The binder covered a largely hydrophobic surface of a GspH/FimT family protein from Enterobacterales, where a helix met several strands, with charged residues around the rim. All structures and binding changes described here were computational predictions, not observations.

Target sequence: FGQQLKALVDYGSDRAVLDGNIVGLVMTADKYRLVTLEDKNGERHWVSLSAGRITTRGDFPPEMHVSLTPQRLAATVTSEPQVLFLPDGEISRFTLALQSRDNAHHFRVVSQG

Starting minibinder sequence: SNTIPVTKEEFDRLAADYPPEAREFMRARIGPDGILDIDIVLREVPRAMRQRVLLYTIIIGMELFVEKARQ

Backbone model:
């Protein structure tokens, strides 16, 4: 799991620098994928990052339940990334929380930007 | 709190394939009690590496979370 996610993170970071564009990581309770910001007709939209043979999406392990509160992220916006890879290498603002199904284990990280 | 409970031994196992500069930076900030403070990491990491090192730190925390959940 972690090696696959690290490879995706490395690729997303590299593409943000190379393209001079913002790459995002969209996380749901069980899945993750890379997106990039596309400007069309004066509007900006998140679109799936296309990488040919490189995997730009995956599944979280079933033991892990990614939980985000609506107040921290716009949880109703399913295509909007929670984590941004900026071209200059700076961090975005986000809160990530994980919970096991039995509530016995938790993990929480805050990035304030 | 913005910390990851991880020993240096656990970190060395999980981050074996990480770039040496990032690995050494992170390892040096694991305290003797096995705590990696993310706020310290973000304050001290070189600007160009902040996002990548943050996400490496998160991945370590996720791996340890999964290991404990599978026990």
């Amino acid at each position: 799991f972690g090696q696959q996610l690290k490879a995706l993170v490395d690729y997303g970071s590299d593409r943000a620098v190379l393209d001079g564009n913002i790459v995002g990581l969209v996380m749901t309770a069980d899945k993750y994928r890379l997106v990039t910001l596309e400007d069309k007709n004066g509007e900006r939209h998140w679109v799936s990052l296309s990488a040919g043979r490189i995997t730009t999406r995956g599944d979280f392990p079933p033991e892990m339940h990614v939980s985000l509160t609506p107040q921290r992220l716009a949880a109703t916006v399913t295509s909007e990334p929670q984590v941004l890879f900026l071209p200059d290498g700076e961090i975005s603002r986000f809160t990530l929380a994980l919970q096991s199904r039995d509530n016995a284990h938790h993990f929480r990280v805050v990035s304030q930007g | 709190s913005n910390t990851i409970p991880v020993t240096k031994e656990e970190f060395d196992r999980l981050a074996a394939d990480y770039p040496p500069e990032a690995r050494e930076f992170m390892r040096a900030r694991i305290g003797p009690d096995g705590i990696l403070d993310i706020d310290i990491v973000l304050r001290e990491v070189p600007r160009a590496m902040r996002q990548r090192v943050l996400l490496y730190t998160i991945i370590i925390g996720m791996e340890l979370f999964v290991e404990k959940a599978r026990q």

The binder's fourth helix ran along this surface. Its Leu54, Leu55, Ile58, Ile59, Met62 and Phe65 faced the target's nonpolar side chains, while its arginines reached acidic residues at the edges.

## Design 1: positions 2, 50, 59 and 63

The changes were Asn2Met, Arg50Val, Ile59Gln and Glu63Ser. Asn2 and Glu63 had hydrogen-bonded to the target backbone at Val110 and Gly2, respectively. Arg50 had met the target's Glu90 and Ile91, and Ile59 its Gly2, Leu5 and Lys6.

The set was predicted to impair binding severely, and no reliable bound arrangement emerged. Losing a charge pair while putting a polar amide into a packed site may have contributed, but the changes could not be separated.

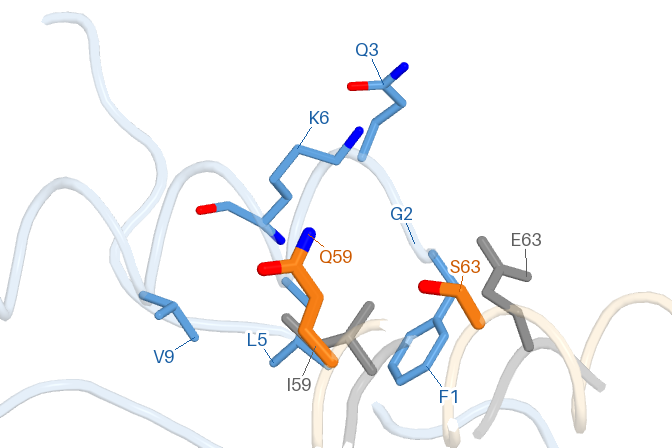
Ile59Gln and Glu63Ser near target Gly2, Leu5 and Lys6, with old side chains gray, new ones orange and target residues blue. These views use one predicted model apiece and draw its polar contacts as dashes; only those that persist from model to model count as bonds in the text.

## Design 2: positions 42, 47, 48 and 70

This design carried Leu42Ile, Arg47Lys, Ala48Gly and Arg70Gln. Leu42 had rested on the target's Ile91, and Ala48 had grazed its Asp88 and Gly89. Arg47 and Arg70 had formed salt bridges with target Glu90 and Glu63, respectively.

The predicted effect was neutral, so the starting sequence stayed. Ile42 kept target Ile91 and added Ser111, Lys47 had no lasting contact, and Gln70 hydrogen-bonded to target Glu63. These two outer salt bridges seemed dispensable in this combination.

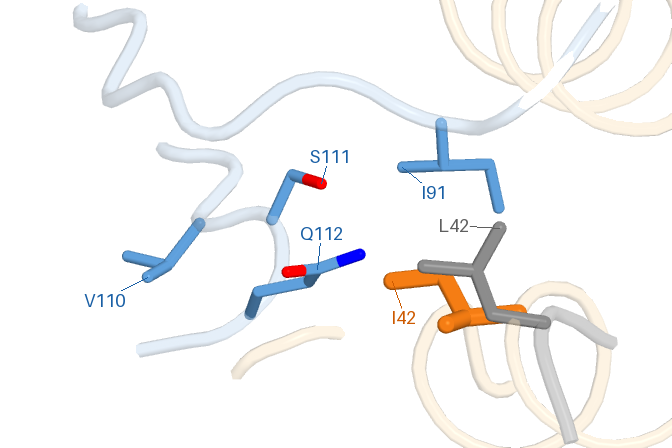
Leu42Ile beside target Ile91 and Ser111.

## Design 3: positions 48, 50, 52 and 55

Ala48Val, Arg50Gln, Arg52Tyr and Leu55Val came together. Ala48 had skimmed a target loop. Arg50 had paired with the target's Glu90, Arg52 with its Asp10 and Asp14, and Leu55 had packed against its Val9, Val83 and Phe85.

The predicted effect was strongly negative. Gln50 retained only target Ile91, Tyr52 touched Ser13, and the shorter Val55 no longer reached Val83. Lost charge pairing and looser packing were both plausible causes.

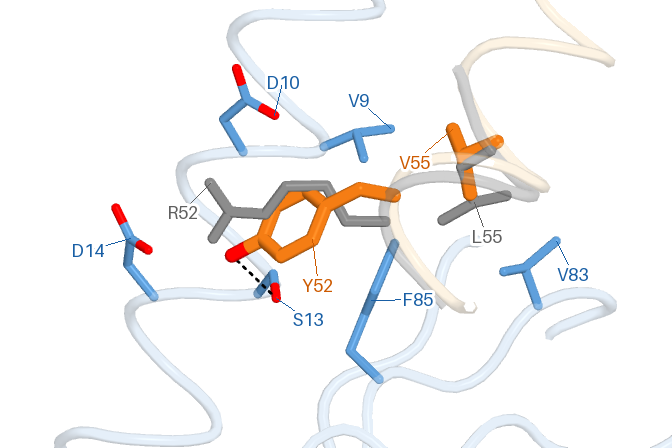
Leu55Val and Arg52Tyr facing target Val9, Asp10, Ser13, Asp14, Val83 and Phe85.

## Design 4: position 5

Pro5Thr replaced a residue in the binder's first strand that had no sustained contact with the target.

Predicted binding was essentially unchanged, and the change was not kept. Thr5 also stayed off the target. Threonine usually suits a strand better than proline, but that brought no evident benefit here.

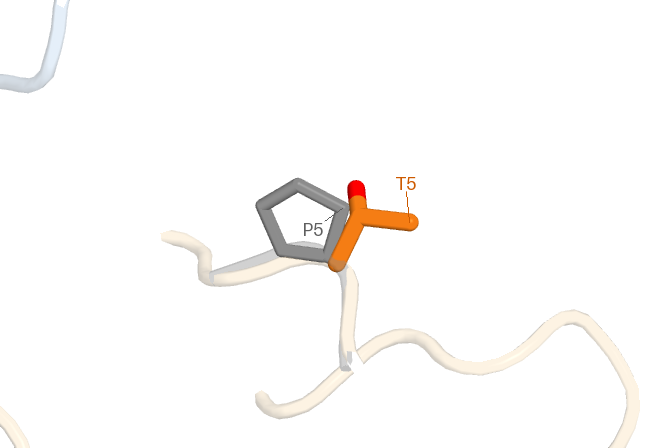
Pro5Thr, with no target residue close enough to draw.

## Design 5: positions 38, 49, 66 and 68

The changes were Ile38Val, Met49Ile, Val66Leu and Lys68Arg. Ile38 had packed against the target's Val109 and Val66 against its Pro61. Met49 and Lys68 had only brushed target Gly89 and His105, respectively.

Together they were predicted to improve binding, and this became the best design so far. Leu66 spread across the target's Phe1, Pro61, Glu63 and Met64, while the other three gained no contacts. The longer leucine probably filled this patch better, although it was not tested alone. The gain came even though binder Arg47 and Arg50 both lost their salt bridges to target Glu90.

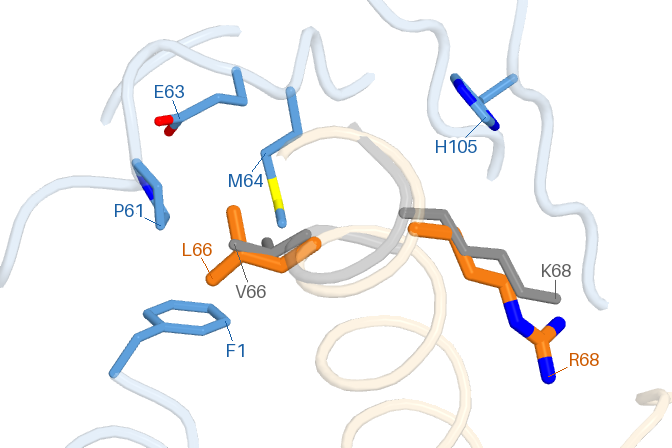
Val66Leu and Lys68Arg near target Phe1, Pro61, Glu63, Met64 and His105.

## Design 6: positions 2, 54, 68 and 70

Asn2Leu, Leu54Ile, Arg68Met and Arg70Ser were added to design 5. Asn2 had hydrogen-bonded to the target's Val110 backbone, and Leu54 had packed on its Ile91 and Phe94. Arg68 had grazed target His105, and Arg70 had paired with target Glu63.

This combination was predicted to impair binding greatly. Leu2 lay against target Arg108 and Val109 without the hydrogen bond, Ile54 lost Phe94, and Ser70 scarcely reached Glu63. Met68 packed on target His105, which apparently could not offset the losses.

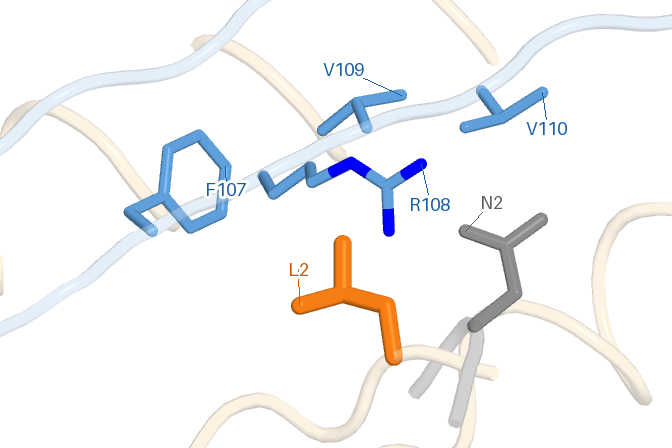
Asn2Leu beside target Arg108, Val109 and Val110.

## Design 7: positions 5, 26 and 53

Pro5Thr returned, now with Met26Ile and Val53Leu, in the binder's second and fourth helices. None of the old residues had touched the target consistently.

The predicted effect was positive, and all three were carried forward in the best design so far. The new residues also stayed off the target. Elsewhere, binder Arg47 regained its salt bridge to target Glu90, and binder Gln51 gained hydrogen bonds to target Gly89 and Ser92, while a few other contacts disappeared. An adjustment within the binder was possible, but the contacts did not establish a cause.

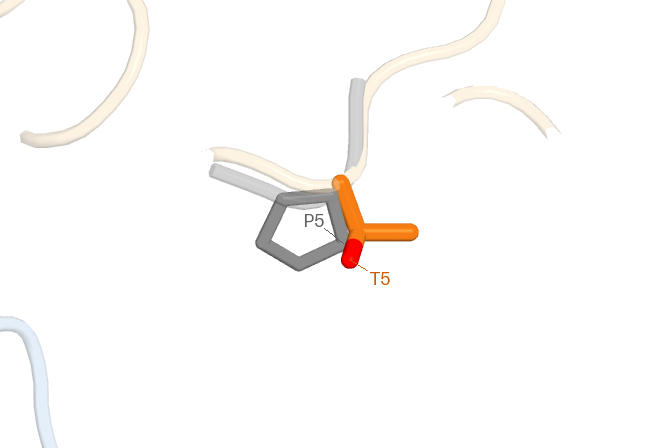
Pro5Thr, with no target residue within drawing range.

## Design 8: position 65

Phe65Lys replaced a ring that had nestled among the target's Met64, Leu98, Gln99, Ser100, His105, His106 and Phe107.

A large negative effect was predicted, and design 7 remained the best design so far. Lys65 made only a hydrogen bond to the target's His105 backbone. A flexible, charged chain was presumably a poor substitute for a broad hydrophobic ring in this pocket.

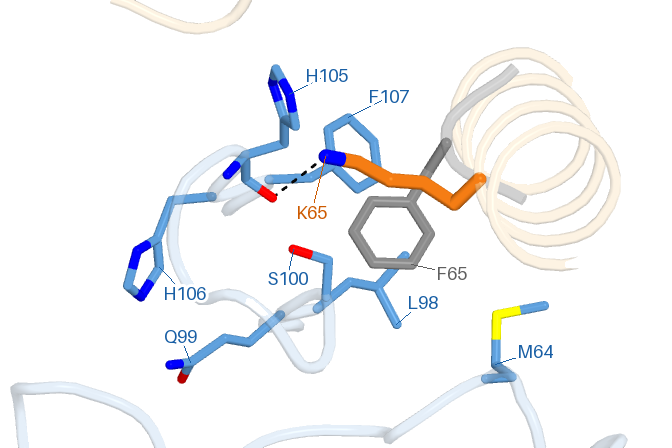
Phe65Lys among target Met64, Leu98, His105 and Phe107.

## Design 9: positions 18, 59, 61 and 65

This design combined Tyr18Ile, Ile59Gln, Gly61Leu and Phe65Trp. Tyr18 had leaned on the target's Lys6, and Ile59 on its Gly2, Leu5 and Lys6. Gly61 had lain just within reach of target Phe107, beside the pocket holding binder Phe65.

The changes were predicted to impair binding sharply, and the binder could not be placed with confidence. Leu61 and Trp65 may have crowded the interface. Ile59Gln, shared with design 1, was another suspect.

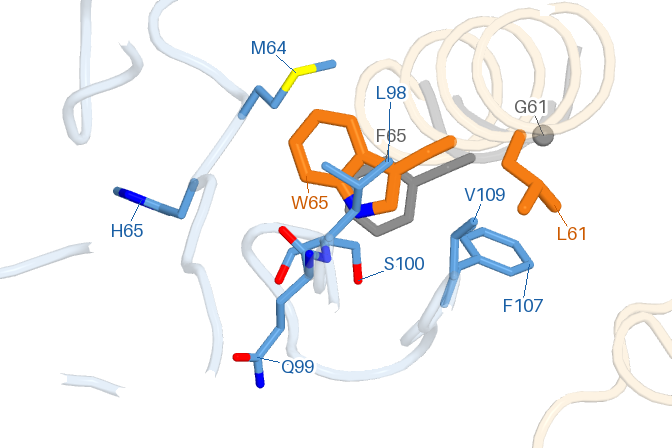
Phe65Trp and Gly61Leu near target Met64, Leu98, Phe107 and Val109.

## Design 10: position 52

Arg52Tyr was tried alone. The arginine had formed salt bridges with Asp10 and Asp14 on the target's helix.

Its predicted effect was heavily negative. Tyr52 touched target Ser13 and hydrogen-bonded to Asp14, while binder Gln51 lost its hydrogen bonds to target Leu84 and Ser92. A neutral hydroxyl probably could not replace a positive charge between the aspartates, which may also help explain design 3.

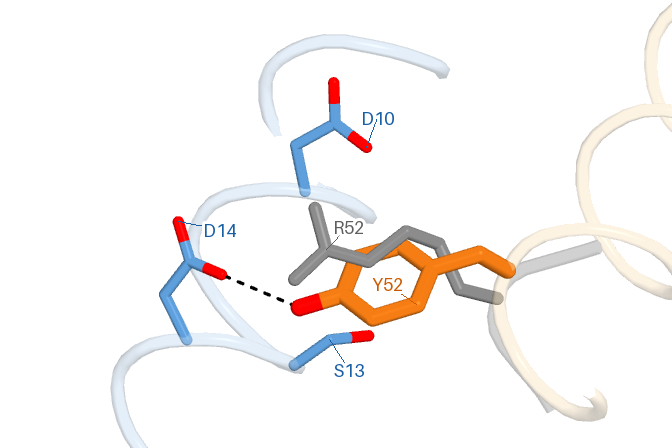
Arg52Tyr opposite target Asp10, Ser13 and Asp14.

## Design 11: positions 47, 48, 56 and 58

The changes were Arg47Ile, Ala48Arg, Tyr56Arg and Ile58Glu. Arg47 had paired with the target's Glu90, and Ala48 had skimmed the same loop. Tyr56 had packed on target Lys6 and hydrogen-bonded to Asp10, while Ile58 had sat against target Phe94 and Val109.

The set was predicted to impair binding substantially, leaving no trustworthy model of the complex. Burying Glu58 among nonpolar residues was a likely cost, as was placing Arg56 near target Lys6, though neither was isolated.

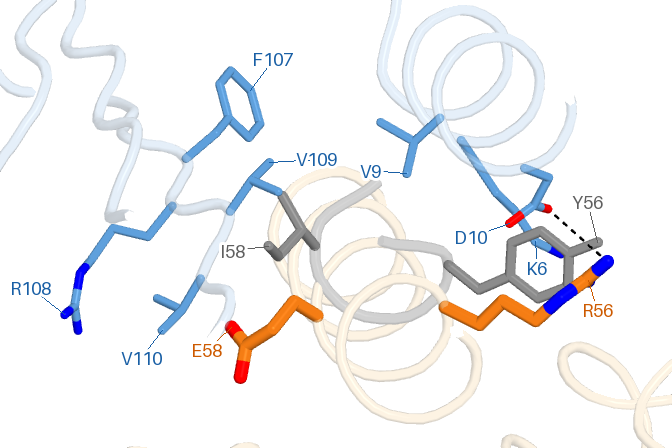
Tyr56Arg and Ile58Glu near target Lys6, Asp10, Phe107 and Val109.

## Design 12: position 50

Arg50Asn shortened and neutralized a residue that had made a salt bridge to the target's Glu90 and a backbone hydrogen bond to its Gly89.

The predicted effect was negative and large. Asn50 held no stable contact, and the neighboring Gln51 lost target Leu84, Phe85 and its hydrogen bond to Gly89. Arginine's reach may have helped seat this end of the helix, since design 5 had tolerated losing the salt bridge while keeping the arginine.

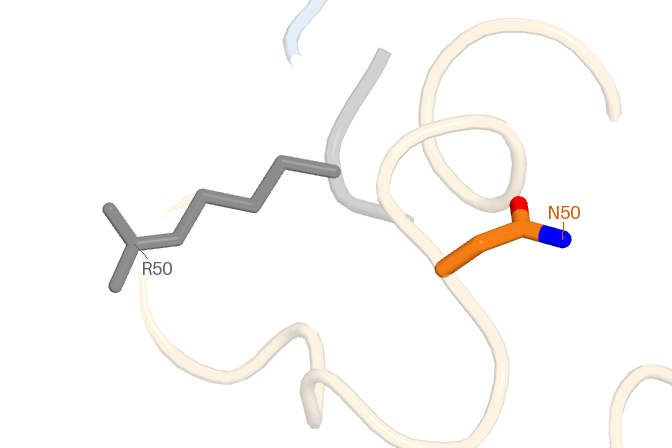
Arg50Asn, with the old binder laid onto the new pose and no target residue near enough to draw.

## Design 13: position 57

Thr57Gln altered a residue in the binder's fourth helix that had made no persistent target contact.

This change was predicted to improve binding and was kept in the best design so far. Gln57 did not engage the target either, but binder Arg50 and Leu54 gained packing on target Ile91, while Leu66 lost target Phe1. Glutamine favors helices more than the β-branched threonine does, so it may have steadied the binding helix.

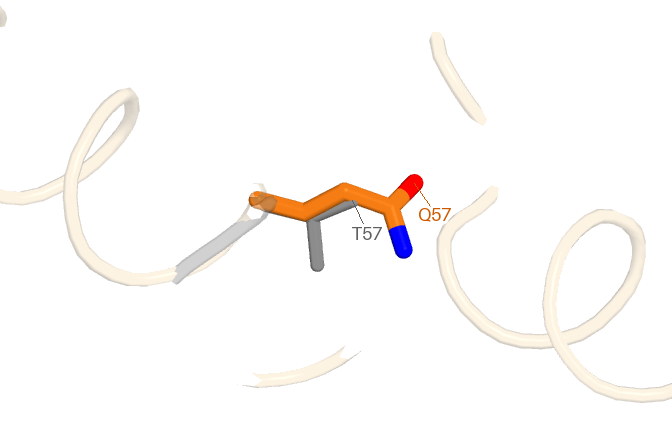
Thr57Gln, with no target residue close enough to show.

## Design 14: positions 50, 61 and 66

Arg50Ser, Gly61Asn and Leu66Ala were made in design 13. Arg50 had contacted the target's Glu90 and Ile91, Gly61 had grazed its Phe107, and Leu66 had covered its Pro61, Glu63 and Met64.

A strongly negative effect was predicted, with no dependable binding pose. Shortening side chains at both ends of the helix may have loosened its hold, and Asn61 added polar bulk near a hydrophobic surface.

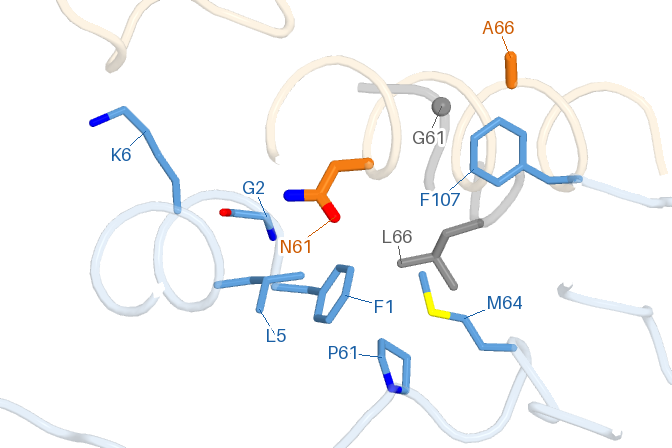
Leu66Ala and Gly61Asn near target Pro61, Met64 and Phe107, with the variant laid onto the earlier design's pose.

## Design 15: position 69

Ala69His enlarged a residue near the binder's C-terminus that had only lightly touched the target's His105.

The change was predicted to impair binding. His69 packed against target Glu63 and Ser100, but binder Arg68 lost its backbone hydrogen bond to target His105, and Arg70 its packing on target Glu63. The ring seemed to gain contacts at its neighbors' expense.

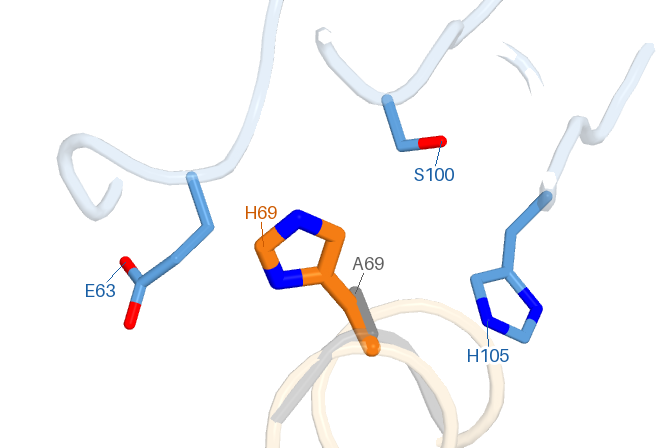
Ala69His near target Glu63, Ser100 and His105.

## Design 16: position 50

Arg50Ser was tested alone, removing the side chain that had paired with the target's Glu90 and packed on its Ile91.

It was predicted to impair binding severely. Ser50 made no lasting contact, and binder Gln51 again lost target Leu84 and Phe85. As with asparagine, a short neutral residue appeared unable to anchor this region.

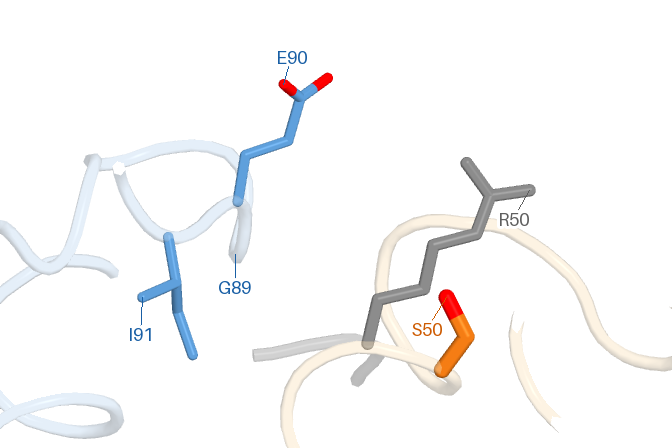
Arg50Ser beside target Gly89, Glu90 and Ile91.

## The overall best design

Design 13 was the best overall, with a confidently modelled interface and much better predicted binding than the start. It carried Pro5Thr, Met26Ile, Ile38Val, Met49Ile, Val53Leu, Thr57Gln, Val66Leu and Lys68Arg.

Final sequence: SNTITVTKEEFDRLAADYPPEAREFIRARIGPDGILDVDIVLREVPRAIRQRLLLYQIIIGMELFLERARQ

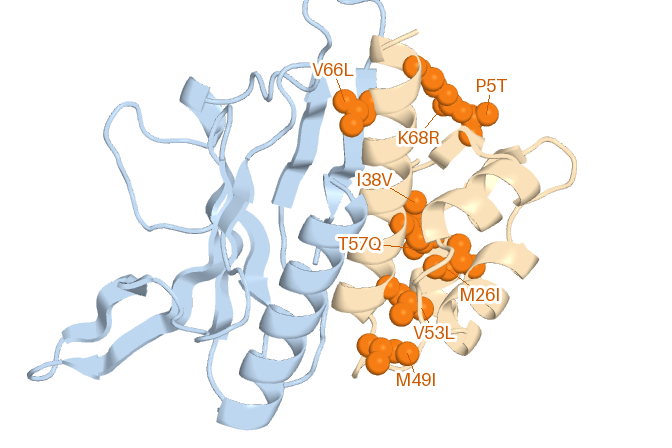
The final complex, with the target pale blue, the binder pale orange and side chains that differ from the start as orange spheres.

## What the predictions favored

The predictions favored a helix with a hydrophobic center and long, positive side chains at one end. Single changes gave the clearest support to binder Arg50 against target Glu90 and Ile91, Arg52 between target Asp10 and Asp14, and Phe65 in the pocket lined by target Met64, Leu98 and Phe107. Binder Gln51 was never changed, but its hydrogen bond to target Leu84 vanished in several designs with much weaker predicted binding.

Grouped changes suggested keeping leucine at binder positions 54, 55 and 66, tyrosine at 56, isoleucine at 58 and 59, and glycine at 61. Away from the target, a helix-favoring glutamine at 57 was preferred to threonine. The predictions argued against neutral replacements at 50 and 52, charged or polar residues in the hydrophobic center, and a bulky ring at 69.